Engineer: The target is a putative bacterial PIN-family toxin: MKVVLDTNVLISATLVQGGNEDRLLHAWRRGAFKLVLSPPTLEEILHALSYPKIRQARWLRDEEVSLLVESLAEESLVVPGNITVNVCRDPEDDKFLSAALEGGAKYIVTGDKDLLTLRTYRNIQIVTPGAFLTILRQSEQR

The starting antibody Fv is: VH: QVQLQESGPGLVKPSQTLSLTCSFSGFSLSTSRVGVGWIRQPSGKGLEWLAHIYYDDVKLYNPSLKSRLTISKDTSKNQVSLKITSVTAADTAVYFCAHMVYGKSPMAYWGQGTLVTVSS VL: DIQMTQSTSSLSASVGDRVTITCRASQSVAKLLNWYQQKPGKAVKLLIYYASNLQSGVPSRFSGSGSGTDYTLTISSLQQEDFATYFCQQSFLFTTTFGQGTKLEIK

A model of the two together, with the target as the first chain:
Amino acid sequence: MKVVLDTNVLISATLVQGGNEDRLLHAWRRGAFKLVLSPPTLEEILHALSYPKIRQARWLRDEEVSLLVESLAEESLVVPGNITVNVCRDPEDDKFLSAALEGGAKYIVTGDKDLLTLRTYRNIQIVTPGAFLTILRQSEQR
Amino acid sequence: QVQLQESGPGLVKPSQTLSLTCSFSGFSLSTSRVGVGWIRQPSGKGLEWLAHIYYDDVKLYNPSLKSRLTISKDTSKNQVSLKITSVTAADTAVYFCAHMVYGKSPMAYWGQGTLVTVSS
Amino acid sequence: DIQMTQSTSSLSASVGDRVTITCRASQSVAKLLNWYQQKPGKAVKLLIYYASNLQSGVPSRFSGSGSGTDYTLTISSLQQEDFATYFCQQSFLFTTTFGQGTKLEIK
Repeated sequence: MKVVLDTNVLISATLVQGGNEDRLLHAWRRGAFKLVLSPPTLEEILHALSYPKIRQARWLRDEEVSLLVESLAEESLVVPGNITVNVCRDPEDDKFLSAALEGGAKYIVTGDKDLLTLRTYRNIQIVTPGAFLTILRQSEQR
Repeated sequence: QVQLQESGPGLVKPSQTLSLTCSFSGFSLSTSRVGVGWIRQPSGKGLEWLAHIYYDDVKLYNPSLKSRLTISKDTSKNQVSLKITSVTAADTAVYFCAHMVYGKSPMAYWGQGTLVTVSS
Repeated sequence: DIQMTQSTSSLSASVGDRVTITCRASQSVAKLLNWYQQKPGKAVKLLIYYASNLQSGVPSRFSGSGSGTDYTLTISSLQQEDFATYFCQQSFLFTTTFGQGTKLEIK
């Protein structure tokens, strides 16, 4: 299945070992879902990883983050970013809906309450990291 | 429409500090997720990246030059400044500023450049 | 730091030719690579971003491809206005660097 992850989900995976976000990253590496990115969502990840306080706080070293970024770019479905939506209260969140539509994603995984309030958009389900891990466990048991 | 223009001293003596200003219009660092970068080109040579500054004040520097570089912004004046300390003849170049559409990746709009010569 | 190499500094070609310009990175840049065109007296122009995405307003005869360390810019049928210098740029995490440039000259 195809999934969009909110930027903060990926950033949290670099900060907290063993959390839900870290478990999602491991599930992705074993092929449990296909990650969908666009140039705007990838650029946001790269920008956030460059913050001095994120670089200082994360348990991953810069070399390991470089390998993660390489994997994200090479092993994800990166869509051109040609679809525009104007839906979210914060316009900076529209990029996640745009990437999901363009890539045919079934889920957007986020902790952002404004996105979660939408619940669904055009048959795309907007869920928390914990809820998505439950969905993955259920699909793997089938 | 996005426009950028560099201004600088034209001529600087060795060991002095080179100060450059990028004045821009058609975007704002206070209302858009964008950045401004500085690039230089010595005569007959390639492009060398110097630094970026983003809307949220995240700064990145060329590691080989970073001890000599300071980038800053004045959002109310739509300006970005770069200082290069302890200049030598190797700092003689055309200096460009560029608008970075989203993050640090593509430099979509460039200024015309300003020549700076370091000479005694 | 990541070094970008354009092994050809100058190419001669005729209008109508198919032209390929190459760029090699010292390590993988994971498609975080852009192409630019520079002409004397003109502003530098972005052509291609993220290895293969065509910038708005750029003619479709320009295309980009590649992954990992090896990237190409292709002009499918060269036009008079395409004689210029072409630069690649990597923007992989933390830093950015440019290739040395490839000057495309009229034959």

How does it sit?

Analyst: Every structure and outcome here is computed, and none is measured. Numbering runs sequentially along each chain. Light-chain L32, F92 and L93 cover a hydrophobic helical patch including target L42, L46, L49, V65 and V69, while light-chain Y50 reaches target V78. Heavy-chain CDR-H2 meets target H47 and Y51, and heavy-chain R33 forms salt bridges with target E44 and E92.

Engineer: Which direction does binding move with heavy-chain P106→F and light-chain Y50→F?

Analyst: Downward, in the prediction. Light-chain F50 still rests on target L42 and V78 but lacks the hydroxyl that bonds to the target's A73 backbone. Heavy-chain 106 only grazes target E43 either way. The missing bond may matter, but neither swap is isolated.

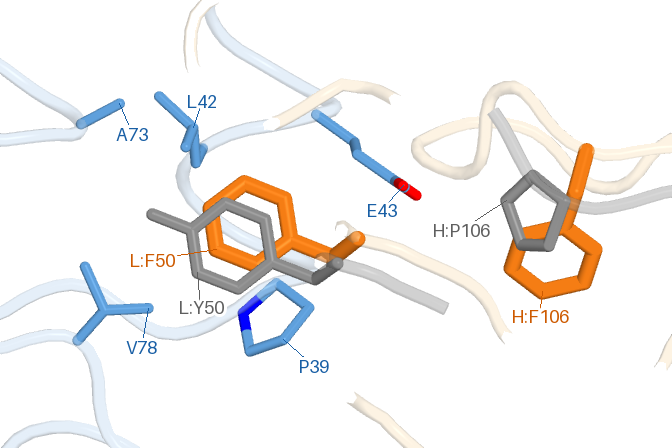
Light-chain Y50→F and heavy-chain P106→F, old side chains gray and new ones orange, with target L42, E43, A73 and V78 in blue. Each close-up shows one of several predicted models, with close polar atoms joined by dashes; the description keeps to bonds found in a majority of the models.

Engineer: Suppose light-chain S28→R were present. Would this be a poorer binder?

Analyst: No, it is predicted to be about as good, so the parent sequence stays. This CDR-L1 position trades a hydrogen bond to target E70 for salt bridges with E70 and E74. Their benefit may be offset by the cost of shedding water.

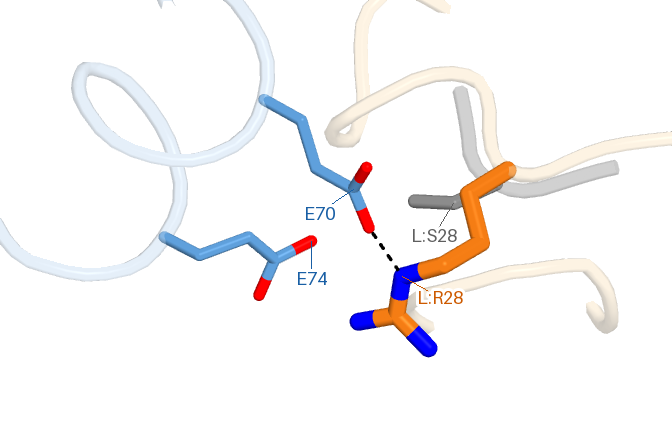
Light-chain S28→R with target E70 and E74.

Engineer: Is it true that heavy-chain V58→Y and G103→Y would leave binding unaffected?

Analyst: No, predicted binding drops sharply. In the parent sequence, heavy-chain V58 lies against target H47 and Y51, and heavy-chain G103 brushes target E43. The variant has no reliable placement, so crowding by the larger rings is only a guess.

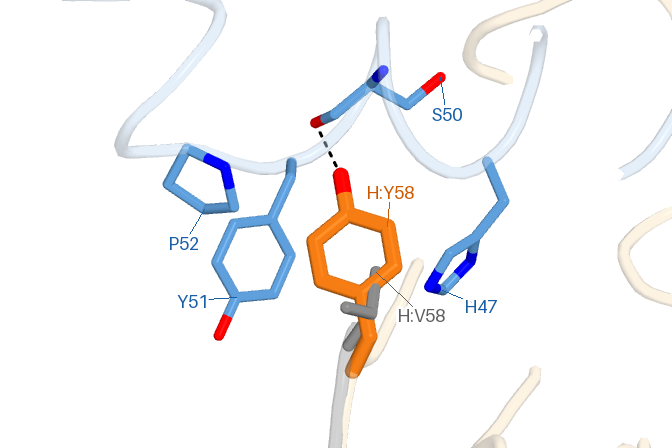
Heavy-chain V58→Y with target H47, S50 and Y51.

Engineer: Do heavy-chain S105→R and light-chain L32→V strengthen binding?

Analyst: No, modelled binding weakens. Heavy-chain 105, previously without a stable partner, gains a salt bridge to target E43. The shorter light-chain V32 keeps target L46 but loses L42, and light-chain Y50 lets go of target A73 and V78. These losses may outweigh the new bridge.

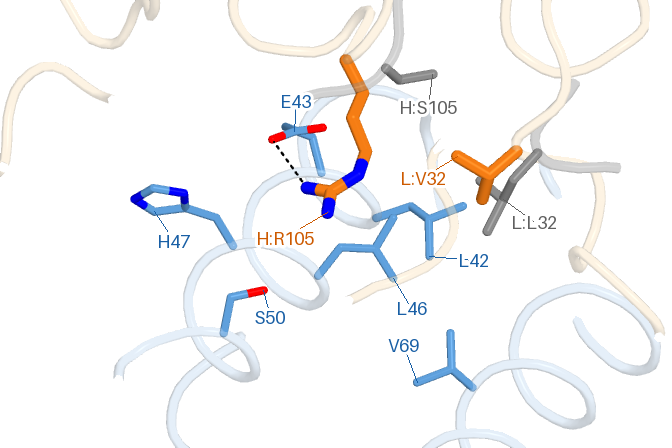
Heavy-chain S105→R and light-chain L32→V with target L42, E43 and L46.

Engineer: Which way does binding go with light-chain K31→V and Y50→M?

Analyst: Downward, as computed. Light-chain 31 stays marginal. The methionine touches target P39 and L42 but gives up the tyrosine's contact with target V78 and its bond to the A73 backbone, a plausible cost.

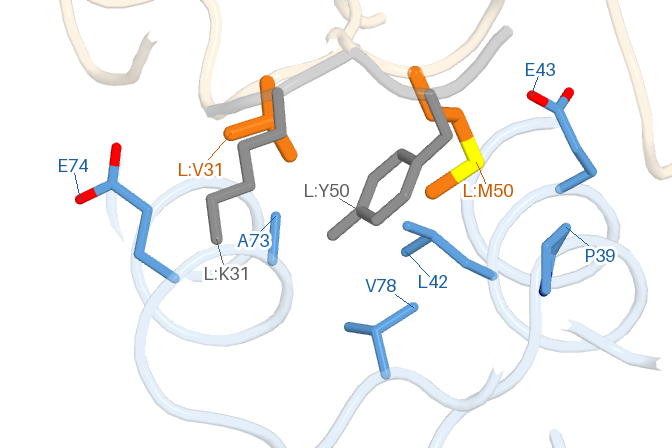
Light-chain K31→V and Y50→M with target P39, L42, A73 and V78.

Engineer: Suppose heavy-chain S105→G and light-chain Y50→I were present. Would binding be poorer?

Analyst: Yes, it is predicted to be poorer. The glycine's backbone gains a hydrogen bond to target E43, but the isoleucine meets only target P39, abandoning L42, A73 and V78. The pattern suggests that tyrosine's ring and hydroxyl suit this site, though each replacement comes with another swap.

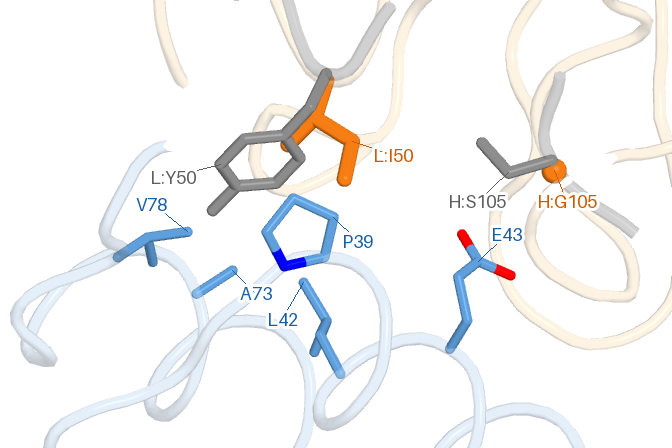
Light-chain Y50→I and heavy-chain S105→G with target P39, L42, E43 and V78.

Engineer: Would heavy-chain K104→E and light-chain F92→L leave binding unaffected?

Analyst: No, computed binding falls steeply. Beforehand, the lysine skims target E43 and the phenylalanine sits on target S66 and V69. The variant cannot be placed with confidence, so contacts do not explain the fall.

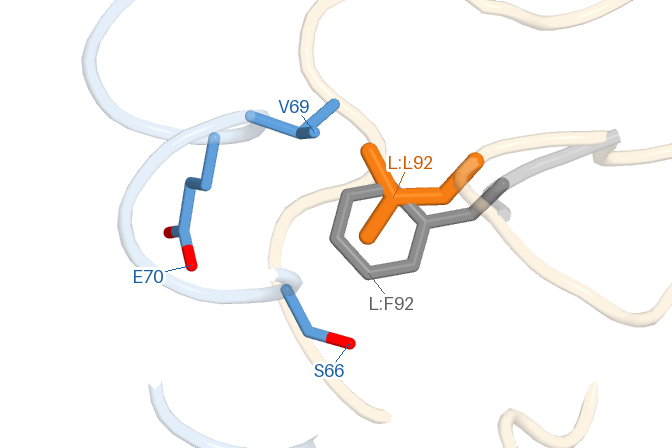
Light-chain F92→L with target S66, V69 and E70.

Engineer: Does heavy-chain P106→R strengthen binding?

Analyst: No, it is expected to weaken. The proline lightly touches target E43, while the arginine finds no lasting partner. Contacts elsewhere are both gained and lost. Proline's rigidity may help shape CDR-H3.

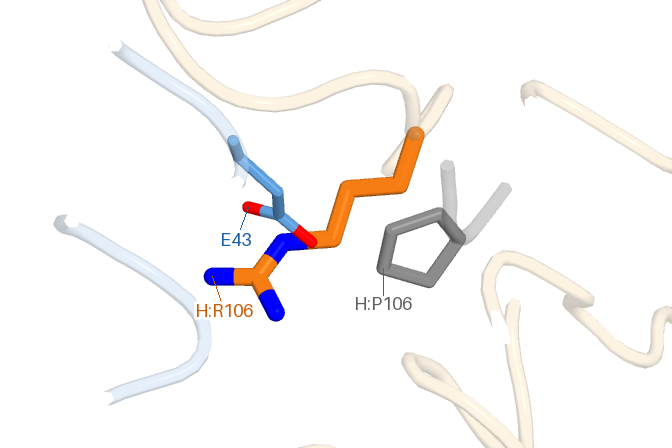
Heavy-chain P106→R with target E43.

Engineer: Where does binding move with heavy-chain Y55→W and D56→N?

Analyst: Downward, by prediction. Heavy-chain 55 loses its faint contact with target H47. The aspartate packs against and hydrogen-bonds to target H47 and Y51, whereas asparagine keeps only the Y51 bond. A carboxylate may be the better partner for that histidine.

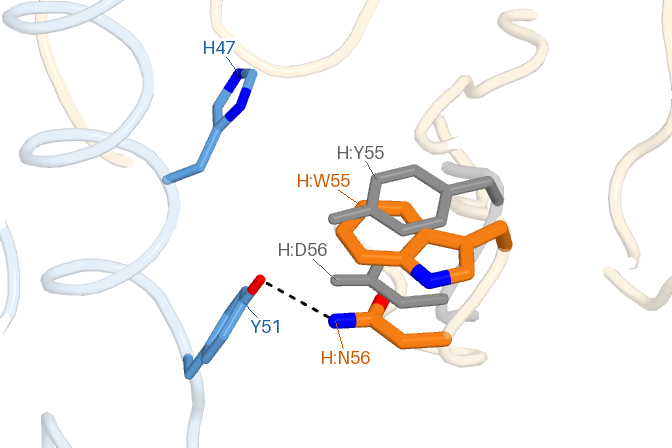
Heavy-chain Y55→W and D56→N with target H47 and Y51.

Engineer: Suppose light-chain L93→T were present. Would the antibody bind less well?

Analyst: Yes, far less well in the model, with no dependable pose. This CDR-L3 leucine nestles among target L49, V65, S66 and V69. Smaller, polar threonine probably cannot cover that largely hydrophobic surface.

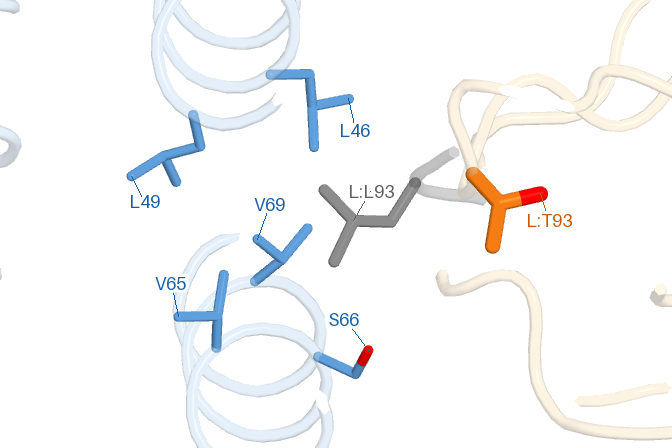
Light-chain L93→T with target L49, V65, S66 and V69.

Engineer: Is it true that light-chain F92→L alone would leave binding unaffected?

Analyst: No, predicted binding rises, and this becomes the parent sequence. The side chain moves from target S66 and V69 to V69 and A73. The pose shifts, bringing light-chain A30 onto target A73 and V78. Leucine may allow a closer fit while staying hydrophobic, although its earlier pairing with heavy-chain K104→E shows that the benefit depends on context.

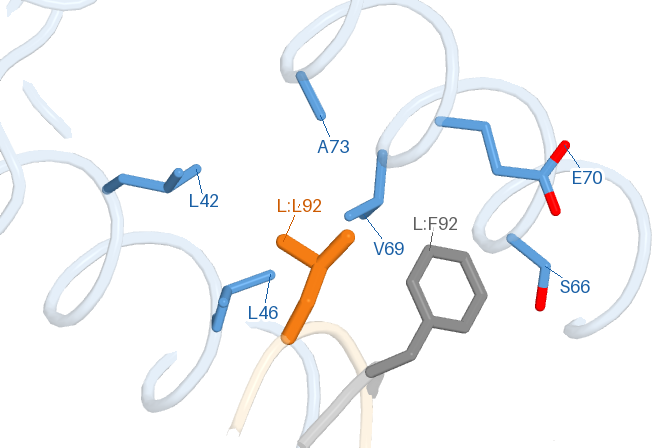
Light-chain F92→L with target S66, V69 and A73.

Engineer: Do light-chain K31→F and S91→H strengthen binding?

Analyst: Yes, modelled binding strengthens, and both carry forward. Light-chain 31 exchanges a hydrogen bond to the target's V78 backbone for packing across loop residues V78, V79 and P80. Light-chain 91, formerly just brushing target L46, now hydrogen-bonds to target E43. A ring suits the nonpolar loop and a donor suits the carboxylate, so either could contribute.

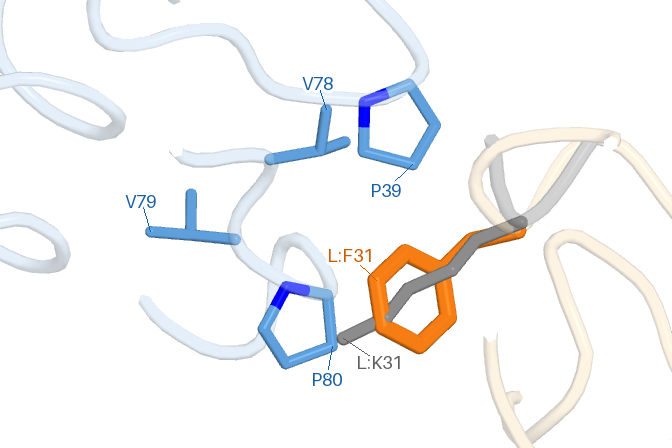
Light-chain K31→F with target V78, V79 and P80.

Engineer: Which direction does binding take with heavy-chain G103→R and light-chain F94→M?

Analyst: Steeply downward, as predicted. The arginine replaces a backbone bond to target E43 with salt bridges to E44 and E92, but approaches positive target K95, and heavy-chain R33 loses its bridge to target E44. The phenylalanine covers target L46, L49, V65 and V69, whereas methionine scarcely reaches target S50. Losing that hydrophobic cover is probably costly.

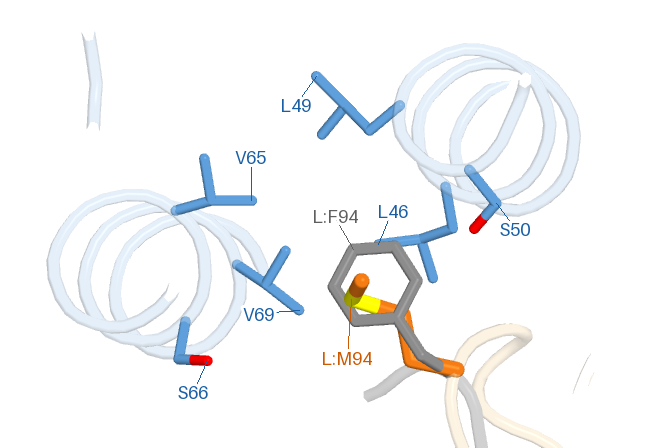
Light-chain F94→M with target L46, L49, S50, V65 and V69.

Engineer: Suppose heavy-chain K104→E and light-chain N53→K were present. Would this be a poorer binder?

Analyst: No, a better one by prediction, and both join the parent sequence. Light-chain 53 goes from skimming target P80, G81 and N82 to hydrogen-bonding with N82, perhaps through lysine's longer reach. Heavy-chain 104 remains peripheral, and heavy-chain R33 loses its bridge to target E44. The contacts do not explain why the glutamate is tolerated here, given the earlier steep fall.

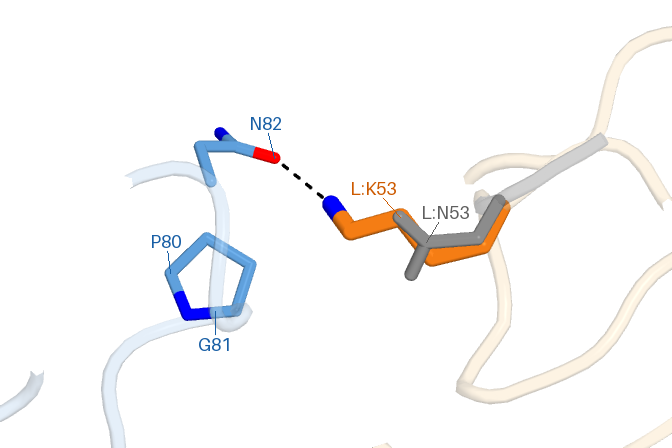
Light-chain N53→K with target P80, G81 and N82.

Engineer: Would heavy-chain Y102→I and light-chain Y50→M leave binding unchanged?

Analyst: No, computed binding drops greatly. Heavy-chain 102 loses its hold on target H47. Light-chain Y50 by now lies against target P39, P40 and E43 and hydrogen-bonds to E43, while methionine keeps only P39. Light-chain H91 also loses target E43, suggesting that these contacts support each other.

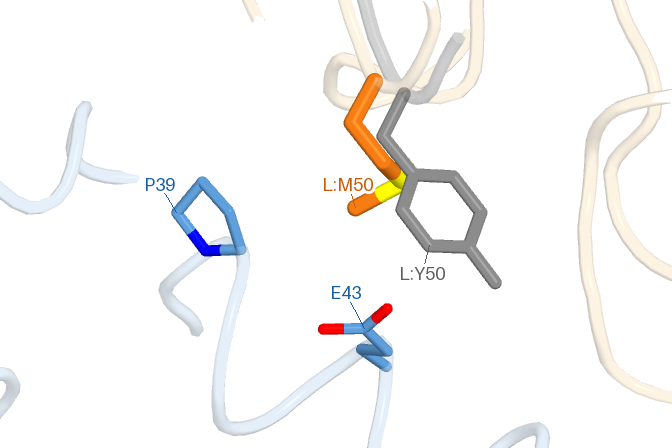
Light-chain Y50→M with target P39 and E43, the old binder laid onto the new pose.

Engineer: Which design comes out best overall?

Analyst: The one carrying light-chain K31→F, N53→K, S91→H and F92→L with heavy-chain K104→E. It is predicted to bind far better than the start, with a confidently modelled interface: VH: QVQLQESGPGLVKPSQTLSLTCSFSGFSLSTSRVGVGWIRQPSGKGLEWLAHIYYDDVKLYNPSLKSRLTISKDTSKNQVSLKITSVTAADTAVYFCAHMVYGESPMAYWGQGTLVTVSS VL: DIQMTQSTSSLSASVGDRVTITCRASQSVAFLLNWYQQKPGKAVKLLIYYASKLQSGVPSRFSGSGSGTDYTLTISSLQQEDFATYFCQQHLLFTTTFGQGTKLEIK

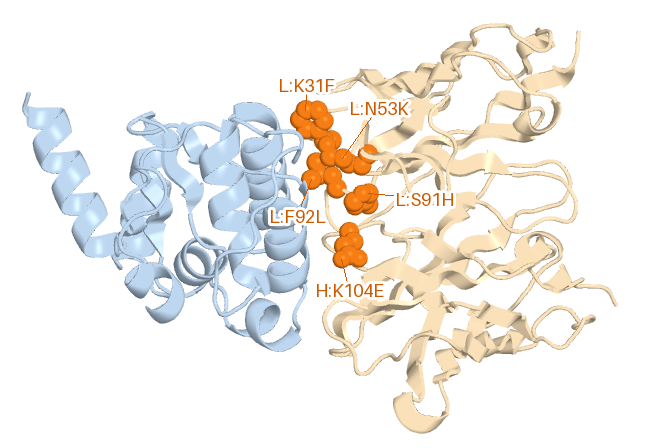
The final complex, target pale blue and binder pale orange, with side chains that differ from the start as orange spheres.

Engineer: What does this target want from a binder?

Analyst: The predictions favor hydrophobic side chains on its helical patch, supplied by light-chain L92, L93 and F94. Along its loop from V78 to N82, they favor an aromatic at light-chain 31 and a long hydrogen-bond donor at light-chain 53, though each arrives with a partner swap. Target E43 takes donors from light-chain Y50 and H91 and the heavy-chain G103 backbone, while target H47 pairs with heavy-chain D56 and Y102.

They disfavor a small polar residue at light-chain 93, arginine in place of heavy-chain P106, and variants that replace light-chain Y50 or F94. No variant whose new arginine forms salt bridges improves predicted binding, so the models favor preserving the packing and hydrogen bonds over adding charge pairs.